# Mutating an antibody Fv against PqqD

The target is PqqD, the pyrroloquinoline quinone biosynthesis peptide chaperone from Paracoccus.

Target sequence: MTDAQTLKLDPHAVPWLPRGVRLAEDKVRGMRVLLGPERAMQLDEVGDAILTSLDGRRSVAQIAGDLGARFGAPPAEVLPDVSEFLSGLIERRLVFTTPDKPWT

Starting Fv, numbered sequentially along its heavy (H:) and light (L:) chains: VH: EVQLVQSGAEVKKPGESLKISCKGSGYDYEEIFLAWVRQMPGKGLEWMGMIDVTYSNTRYSPSFQGQVTISADKSITTAYLQWSSLKASDTAMYYCARVTLFGAYALDYWGQGTLVTVSS VL: DIVMTQTPLSSPVTLGQPASISCRSSQSIQRFDGLSYLSWLQQRPGQPPRLLIYKVSKRASGVPDRFSGSGAGTDFTLKISRVEAEDVGVYYCMQYRGYTATFGGGTKVEIK

Predicted complex (target, then binder):
Amino acid sequence: MTDAQTLKLDPHAVPWLPRGVRLAEDKVRGMRVLLGPERAMQLDEVGDAILTSLDGRRSVAQIAGDLGARFGAPPAEVLPDVSEFLSGLIERRLVFTTPDKPWT
Amino acid sequence: EVQLVQSGAEVKKPGESLKISCKGSGYDYEEIFLAWVRQMPGKGLEWMGMIDVTYSNTRYSPSFQGQVTISADKSITTAYLQWSSLKASDTAMYYCARVTLFGAYALDYWGQGTLVTVSS
Amino acid sequence: DIVMTQTPLSSPVTLGQPASISCRSSQSIQRFDGLSYLSWLQQRPGQPPRLLIYKVSKRASGVPDRFSGSGAGTDFTLKISRVEAEDVGVYYCMQYRGYTATFGGGTKVEIK
């Protein structure tokens, strides 16, 4: 199963939004967006919650734990969802991690 | 408003190559992900794969991995579906549709379809 | 792979009467927000599909309120409260929990 092998994000890595990438509200369309260098990306509640949690200090695992508490979900279910979402953005250079490692 | 316009119908012979297109317009704030969906005559819908037009990241359904090539040209917001050697079983309607990454709006806009007929 | 199973295959209905279409997923399509990522598409004869319902119960823009979706766990239902002539077509459920979507086999709604 390719999903299990593509989930390579270190749960101890600390994710953050690089300069030029920010969250914003599109009040005209009534939606939350991630503004990047080329295009905006529309966010649903899950994406907004994950990206709002990026503070440059918490690890992926800590963020998953905090979201699990907030949403009433087991951390074992939250961590894969968070990792998959962030991995897609890391691939697009819209999220960076510390330590920074090649995505596979 | 988002619009997806596909290239016109094709009539081909087995063994010929083909590249069909899907051009998107009307985007302001979204990543442009386009999926290709096959519908064989009288049959249901089949997910073939998708591409992030901006970053050229492609994902294939296992059933279509290695069978087709999905590509994009972000300068004209266009995705492509390509066969190197068509088979009669490739006769179908091919749709493109917009996808948002993990979003609530998957397949909210559809192209008009491109009919591909492959016969000897 | 997440398999989506629809019933019935065909649903002939009298104009103005209700129709009900079932969809079952082979495994959970829920994400950590507690929502299932299940959509319903309509394909009228000779037309491309269009989105009717997303996230189980949310109507897409411009979709009449006679269309409603419901479900929990792995069992989902699309209902048309009063079938109109324009509702003839094939209806598909679709899961989109991850990067790969899968469709149900379709249910044809027709006027008898």
């Amino acid at each position: 199963m390719t999903d299990a092998q593509t989930l390579k994000l270190d749960p101890h890595a600390v994710p953050w939004l690089p300069r030029g990438v920010r969250l914003a509200e599109d009040k005209v369309r009534g939606m939350r967006v991630l503004l990047g260098p080329e295009r905006a990306m529309q966010l649903d509640e899950v994406g907004d919650a994950i990206l709002t949690s990026l503070d440059g200090r918490r690890s992926v695992a800590q963020i998953a734990g905090d979201l699990g508490a907030r949403f009433g979900a087991p951390p074992a279910e939250v961590l894969p969802d968070v990792s998959e979402f962030l991995s897609g953005l890391i691939e697009r250079r819209l999220v960076f991690t510390t330590p920074d490692k090649p995505w596979t | 408003e988002v619009q997806l316009v596909q290239s016109g119908a094709e009539v081909k012979k087995p063994g010929e190559s083909l590249k069909i297109s899907c051009k998107g317009s009307g985007y302001d704030y979204e990543e442009i992900f386009l999926a290709w969906v096959r519908q064989m005559p009288g049959k249901g819908l089949e997910w073939m794969g998708m591409i992030d037009v901006t970053y050229s990241n492609t994902r294939y359904s296992p059933s279509f991995q290695g069978q087709v090539t999905i590509s994009a040209d972000k300068s004209i917001t266009t995705a492509y579906l390509q066969w190197s050697s068509l088979k009669a079983s490739d006769t179908a309607m091919y749709y493109c549709a917009r996808v948002t990454l993990f979003g609530a709006y998957a397949l909210d806009y559809w192209g008009q379809g491109t009919l591909v007929t492959v016969s000897s | 792979d997440i398999v989506m199973t629809q019933t019935p295959l065909s649903s002939p209905v009298t104009l103005g009467q209700p129709a009900s279409i079932s969809c079952r997923s082979s495994q959970s399509i829920q994400r950590f927000d507690g929502l299932s990522y299940l959509s319903w598409l309509q394909q009228r004869p000779g037309q491309p599909p269009r989105l009717l319902i997303y996230k189980v119960s949310k109507r897409a823009s411009g979709v009449p309120d006679r269309f409603s979706g419901s479900g929990a766990g792995t069992d989902f239902t699309l209902k048309i409260s009063r079938v109109e002539a324009e509702d003839v077509g094939v209806y598909y459920c679709m899961q989109y929990r991850g990067y790969t979507a899968t469709f149900g086999g379709g249910t044809k709604v027709e006027i008898k």

Every structure and binding effect described here is a computational prediction, not a measurement.

## The light-chain CDR1 beside target F71

The first design carries H:A106->S/L:D33->N and is predicted to outperform the starting Fv, the initial reference. H:106, in CDR-H3, makes no stable contact as either residue. L:D33 lies against target V46 and F71 (target residues take no prefix), whereas L:N33 keeps only F71. Elsewhere, H:L101 gains contact with L89, H:F102 with L43 and L:F32 with A49, although L:F32 loses its backbone hydrogen bond to D81.

A neutral amide may suit this nonpolar patch better than a carboxylate, but neither mutation is tested alone. Both are carried into the new reference.

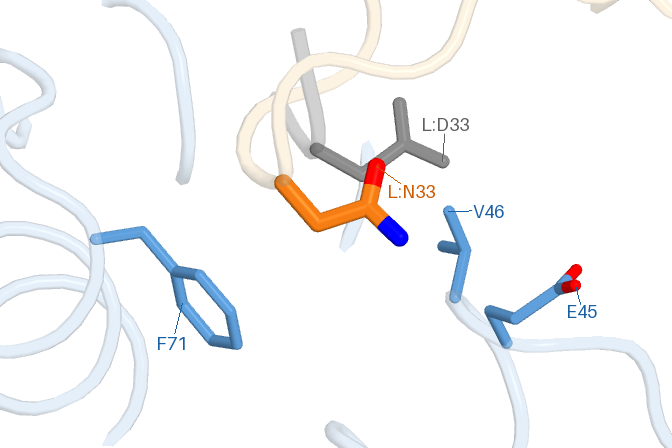
L:D33->N beside E45, V46 and F71, with the old side chain gray, the new one orange and target residues blue. These views use one predicted model apiece and draw its polar contacts as dashes; the description keeps to bonds found in a majority of the models.

## The heavy-chain loops around target R39, M41 and F85

Relative to the reference, H:Y55->L/L:Y99->P leaves the predicted association about the same. In CDR-H2, H:Y55 rests against R39 and R92, and leucine retains only R92. In CDR-L3, proline gives up the tyrosine's hydrogen bond to the E84 backbone and merely grazes that residue. Some other heavy-chain packing also disappears. The contacts do not explain why these losses cost so little, and neither mutation is kept.

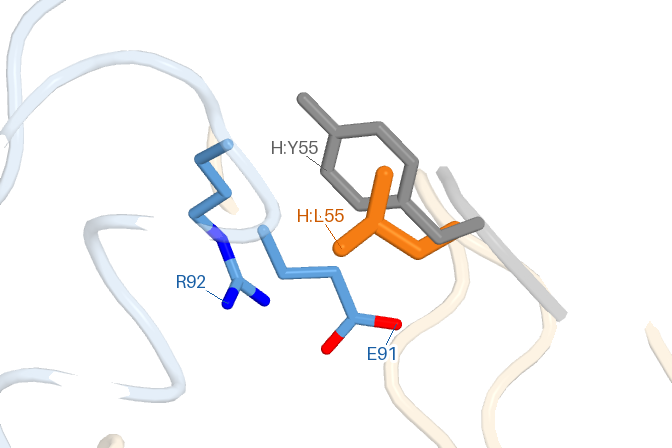
H:Y55->L near target E91 and R92, with the old binder overlaid on the new pose.

For H:F102->L, computed affinity shows no real departure from the reference. This CDR-H3 phenylalanine contacts Q42, L43, D44 and F85, while leucine contacts D44, V46 and F85. The salt bridge from H:D52 to R39 is also lost. An aliphatic side chain appears able to stand in for the ring, but with no gain, phenylalanine stays.

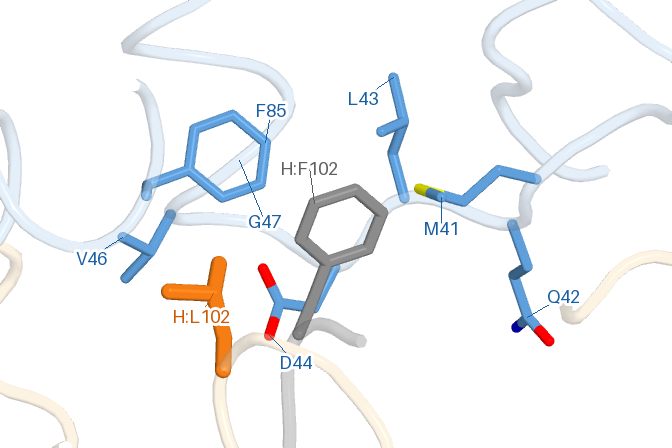
H:F102->L among target Q42, L43, D44, V46 and F85.

With H:Y55->G, the binder is predicted to perform like the reference. Glycine removes the side chain, and with it the packing against R39 and R92. This suggests that the tyrosine makes little net contribution despite touching the target. The reference is unchanged.

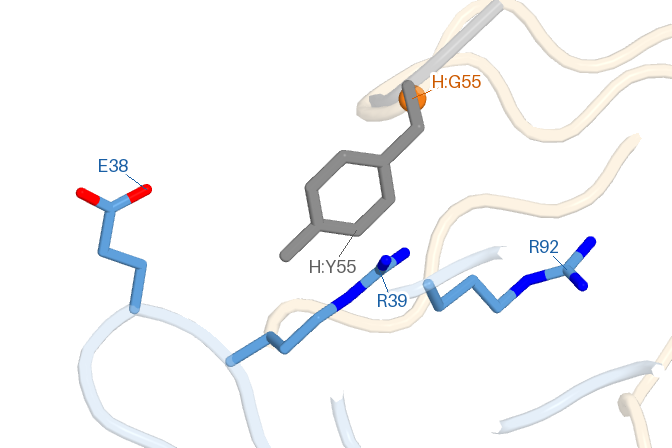
H:Y55->G near target E38, R39 and R92.

H:E31->Y greatly weakens the predicted association relative to the reference. The glutamate, in CDR-H1, lies against M41. With tyrosine, the binder cannot be placed reliably on the target, so there are no new contacts to interpret. Lost charge and added bulk are both possible causes, and the mutation is discarded.

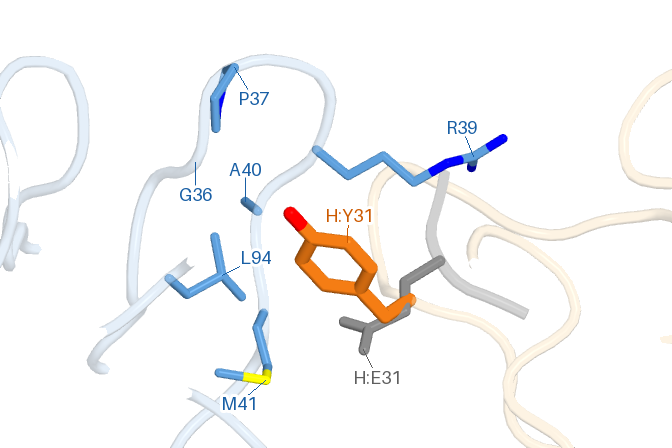
H:E31->Y near target R39, A40 and M41.

For H:Y55->D, computed affinity improves on the reference. Aspartate replaces the ring's packing against R39 and R92 with a salt bridge to R39, while H:L101 loses contact with L89 and H:F102 with D44. Since glycine makes little difference here, the benefit probably comes from adding negative charge near the arginines rather than from removing the ring. This design becomes the reference.

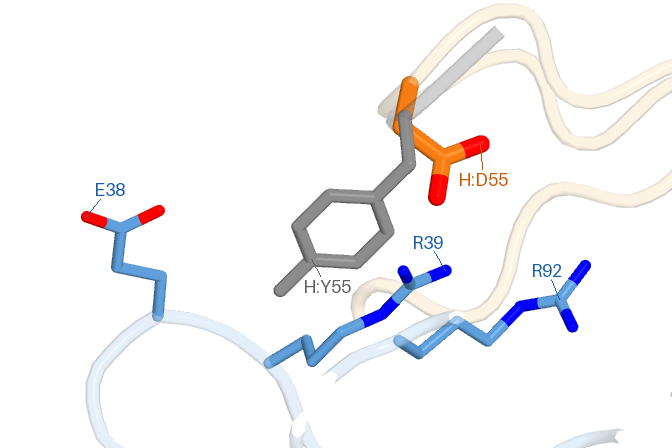
H:Y55->D beside target E38, R39 and R92.

With H:D55->S, the binder is predicted to underperform the reference. Serine is small and polar but uncharged, and the salt bridge to R39 disappears. H:E31 now pairs with R39, giving up its hydrogen bond to the Q42 backbone. The result supports the inference that charge is the useful property at H:55, and aspartate stays.

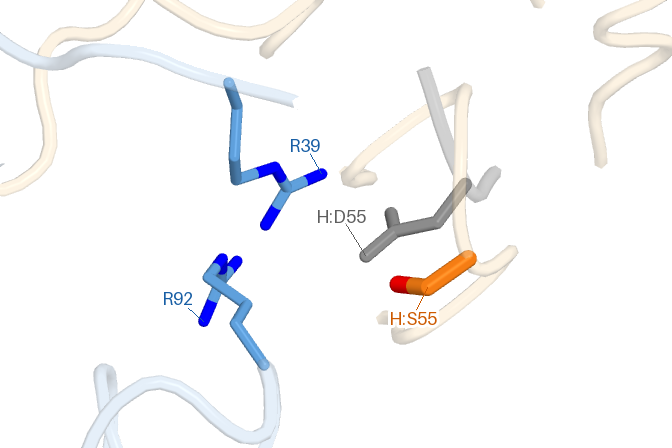
H:D55->S with target R39 and R92.

Relative to the reference, H:E31->Y/L:Y37->H weakens the modelled association. H:Y31 contacts R39 and M41 but lacks the glutamate's hydrogen bond to the Q42 backbone. In CDR-L1, the shorter histidine still touches D44 but no longer hydrogen-bonds to it. Either missing bond could matter. The decline is milder than for H:E31->Y alone, but the reference also differs, so this does not show a rescue by histidine. Neither mutation is kept.

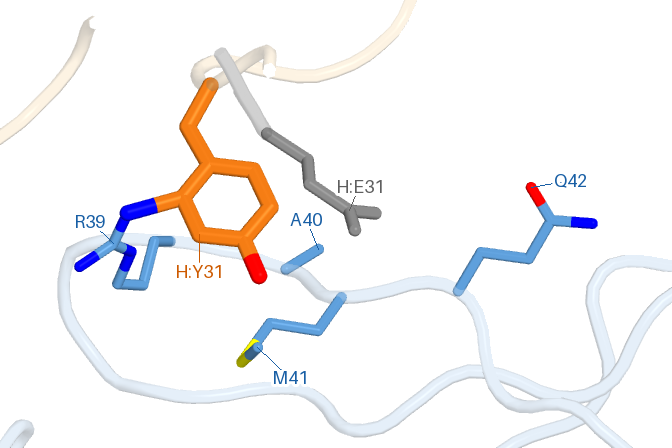
H:E31->Y alongside target R39, A40, M41 and Q42.

## The target helices bearing V46, D81 and E84

For L:R31->Y, predicted affinity rises above that of the reference. The CDR-L1 arginine contacts V46, whereas tyrosine spans V46 and D81. Nearby, L:F32 loses contact with D81, and L:Y99 moves its hydrogen bond from the backbone of E84 to that of F85 and gains G88. Although D81 is acidic, a broad ring seems to fit this surface better than a flexible cation. The mutation joins the reference.

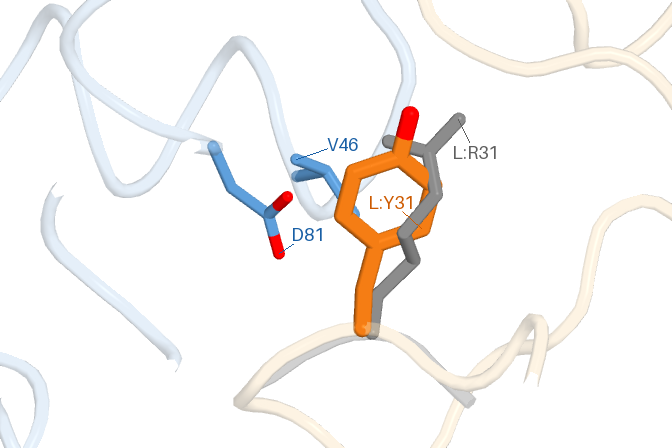
L:R31->Y beside target V46 and D81.

With H:N57->A/L:Y31->N, the binder is predicted to fall far short of the reference. Alanine removes a CDR-H2 hydrogen bond to E91 and only brushes R92. Asparagine at L:31 keeps V46 but loses D81, and L:Y99 loses its hydrogen bond to F85 and its contact with G88. Separate parts of the interface change together, so the loss cannot be assigned to either mutation. Both are dropped.

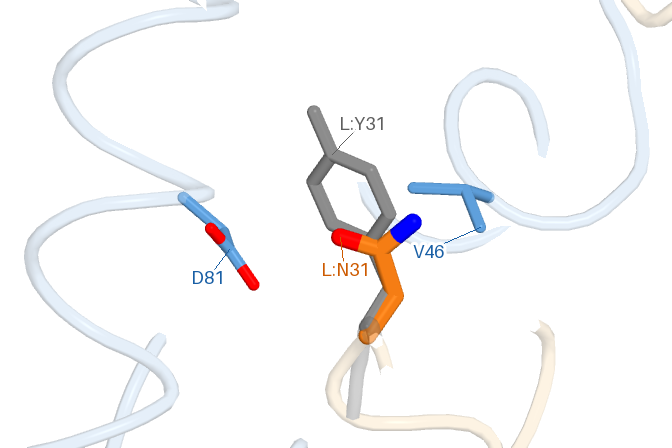
L:Y31->N beside target V46 and D81.

H:G103->I sharply weakens the predicted association compared with the reference. This CDR-H3 glycine has no lasting target contact. Isoleucine touches E77, but with the binder in a different pose. Glycine permits tight turns and close approaches that a branched side chain hinders, which may be why the original arrangement does not survive. Glycine is retained.

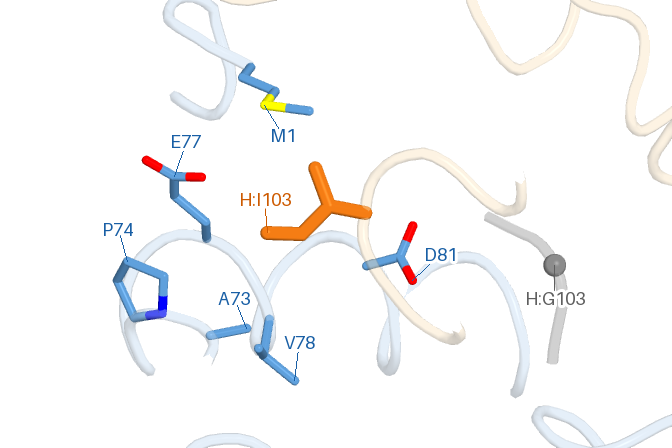
H:G103->I near target E77, V78 and D81, with the old binder overlaid on the new pose.

For H:T100->L/L:G98->N, computed affinity declines from the reference. In CDR-H3, threonine makes no stable contact and leucine only skims Q42. In CDR-L3, the backbone of L:G98 hydrogen-bonds to E84, whereas asparagine simply rests against it. Losing that bond is a plausible cause, although an effect of leucine cannot be excluded. The reference stands.

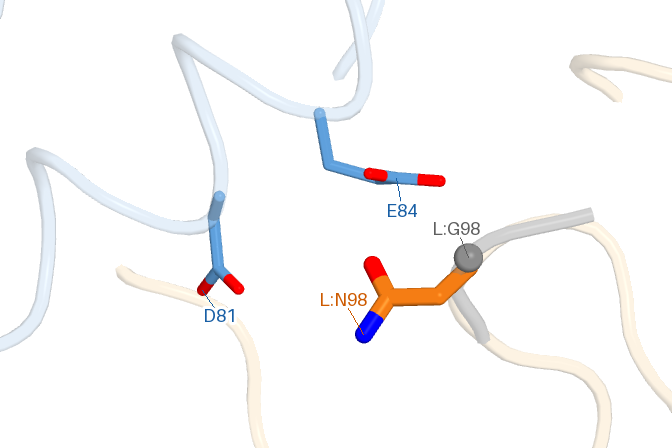
L:G98->N near target D81 and E84.

## Aromatic contacts and their neighbours

Tested again on the present reference, H:F102->L gives a binder predicted to perform about equally. Phenylalanine now contacts Q42, L43, F85 and L89. Leucine keeps L43, F85 and L89, and exchanges Q42 for L34 and M41. Similar outcomes in two backgrounds suggest that nonpolar bulk serves here whether or not it is aromatic. Phenylalanine again stays.

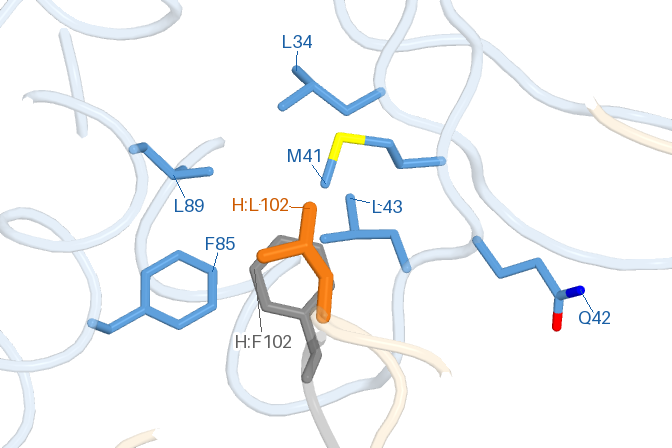
H:F102->L among target L34, M41, Q42, L43, F85 and L89.

Relative to the reference, L:F32->L greatly weakens the modelled association. The CDR-L1 phenylalanine sits in a hydrophobic pocket formed by V46, A49, I50, L67, F71 and V78, where leucine holds no stable contact. The pose shifts, separating H:Y29 from Q42, H:F33 from M41 and L:L35 from E45.

The substitution tolerated at H:102 is thus costly here, probably because this pocket needs the reach and flat face of the ring to anchor the Fv. The mutation is rejected.

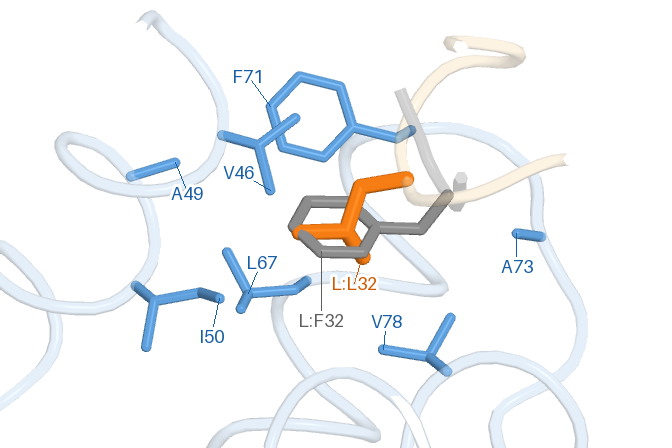
L:F32->L among target V46, A49, I50, L67, F71 and V78.

For L:Y99->D, expected affinity falls below the reference. Tyrosine lies along E84, F85 and G88 and hydrogen-bonds to the F85 backbone. Aspartate gives up these contacts and puts negative charge close to E84, and the L:G98 hydrogen bond to E84 also goes. Because the earlier design containing proline here is tolerated, albeit in another background, repulsion may matter more than the missing ring. Tyrosine is kept.

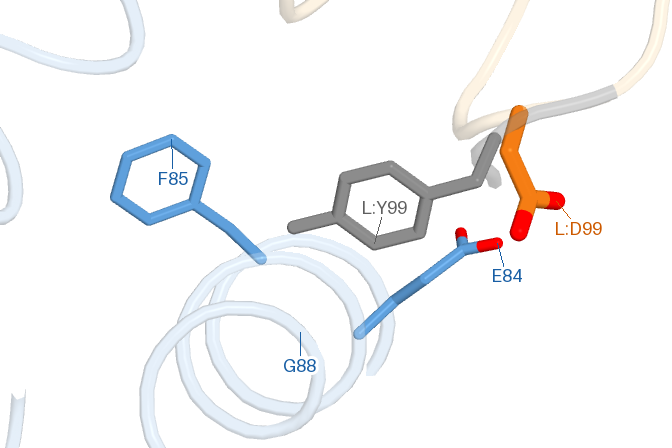
L:Y99->D beside target E84, F85 and G88.

With H:Y29->E, the binder is predicted to roughly match the reference. This CDR-H1 tyrosine hydrogen-bonds to D26 and contacts R29, M31, V33, A40 and Q42, while glutamate makes no persistent contact. H:Y105 picks up Q42, and L:G98 loses its hydrogen bond to E84. The contacts do not account for so small an effect. The mutation is not adopted.

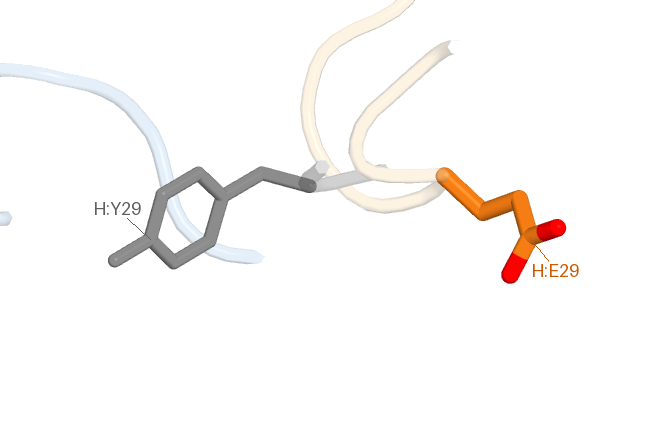
H:Y29->E, with the old binder overlaid on the new pose and no target residue near enough to draw.

H:A104->G/L:Y96->F does not appreciably alter the predicted association relative to the reference. H:104, in CDR-H3, only grazes D44 as either residue, and L:96, in CDR-L3, has no stable contact with or without its hydroxyl. Elsewhere, L:F32 gains packing with D81 and L:K55 with D44, while L:Y99 loses its F85 hydrogen bond and G88 contact. These shifts may offset one another, and the reference remains.

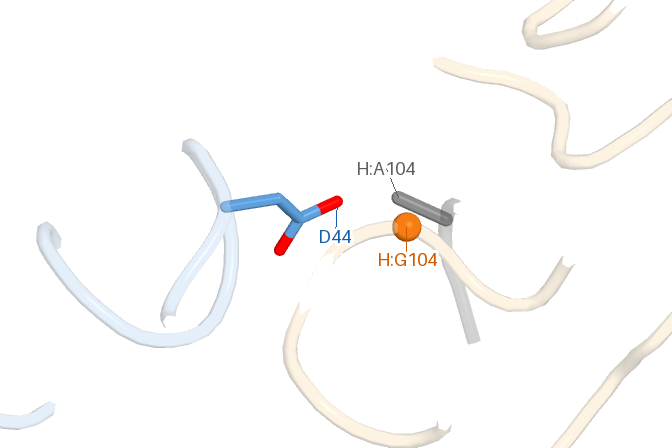
H:A104->G beside target D44.

## What PqqD asks of a binder

The best design carries H:Y55->D/H:A106->S/L:R31->Y/L:D33->N. It is predicted to bind far better than the starting Fv, and its interface is modelled with confidence.

Final sequence: VH: EVQLVQSGAEVKKPGESLKISCKGSGYDYEEIFLAWVRQMPGKGLEWMGMIDVTDSNTRYSPSFQGQVTISADKSITTAYLQWSSLKASDTAMYYCARVTLFGAYSLDYWGQGTLVTVSS VL: DIVMTQTPLSSPVTLGQPASISCRSSQSIQYFNGLSYLSWLQQRPGQPPRLLIYKVSKRASGVPDRFSGSGAGTDFTLKISRVEAEDVGVYYCMQYRGYTATFGGGTKVEIK

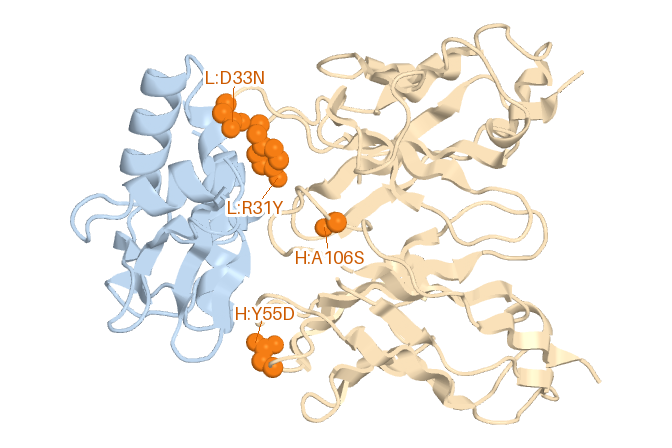
The final complex, with the target pale blue, the binder pale orange and side chains that differ from the start as orange spheres.

On the light chain, the predictions favor phenylalanine at L:32, filling the pocket between V46, I50, F71 and V78, and tyrosine at L:31, spanning V46 and D81. Neutral asparagine fits at L:33, though its benefit cannot be separated from that of H:S106.

On the heavy chain, they favor acidic side chains near R39 and R92. Aspartate is the best residue tried at H:55, although its salt bridge is not among the final model's contacts, where H:D52 pairs with both arginines. Glutamate is preferred to tyrosine at H:31, and H:102 accepts either phenylalanine or leucine against F85. The hydrogen bonds from H:N57 to E91, L:Y37 to D44 and L:G98 to E84 are reasonable to preserve, but those residues are only mutated in pairs, and the last bond is lost without penalty in the H:Y29->E design.

The predictions disfavor shrinking L:F32 to leucine, replacing H:G103 with a bulky branched residue, and placing an acid at L:99 next to E84. They also caution against judging a position by its contacts alone: the extensively packed H:Y29 can be replaced at little predicted cost, whereas mutating H:G103, which has no stable contact, changes the whole pose.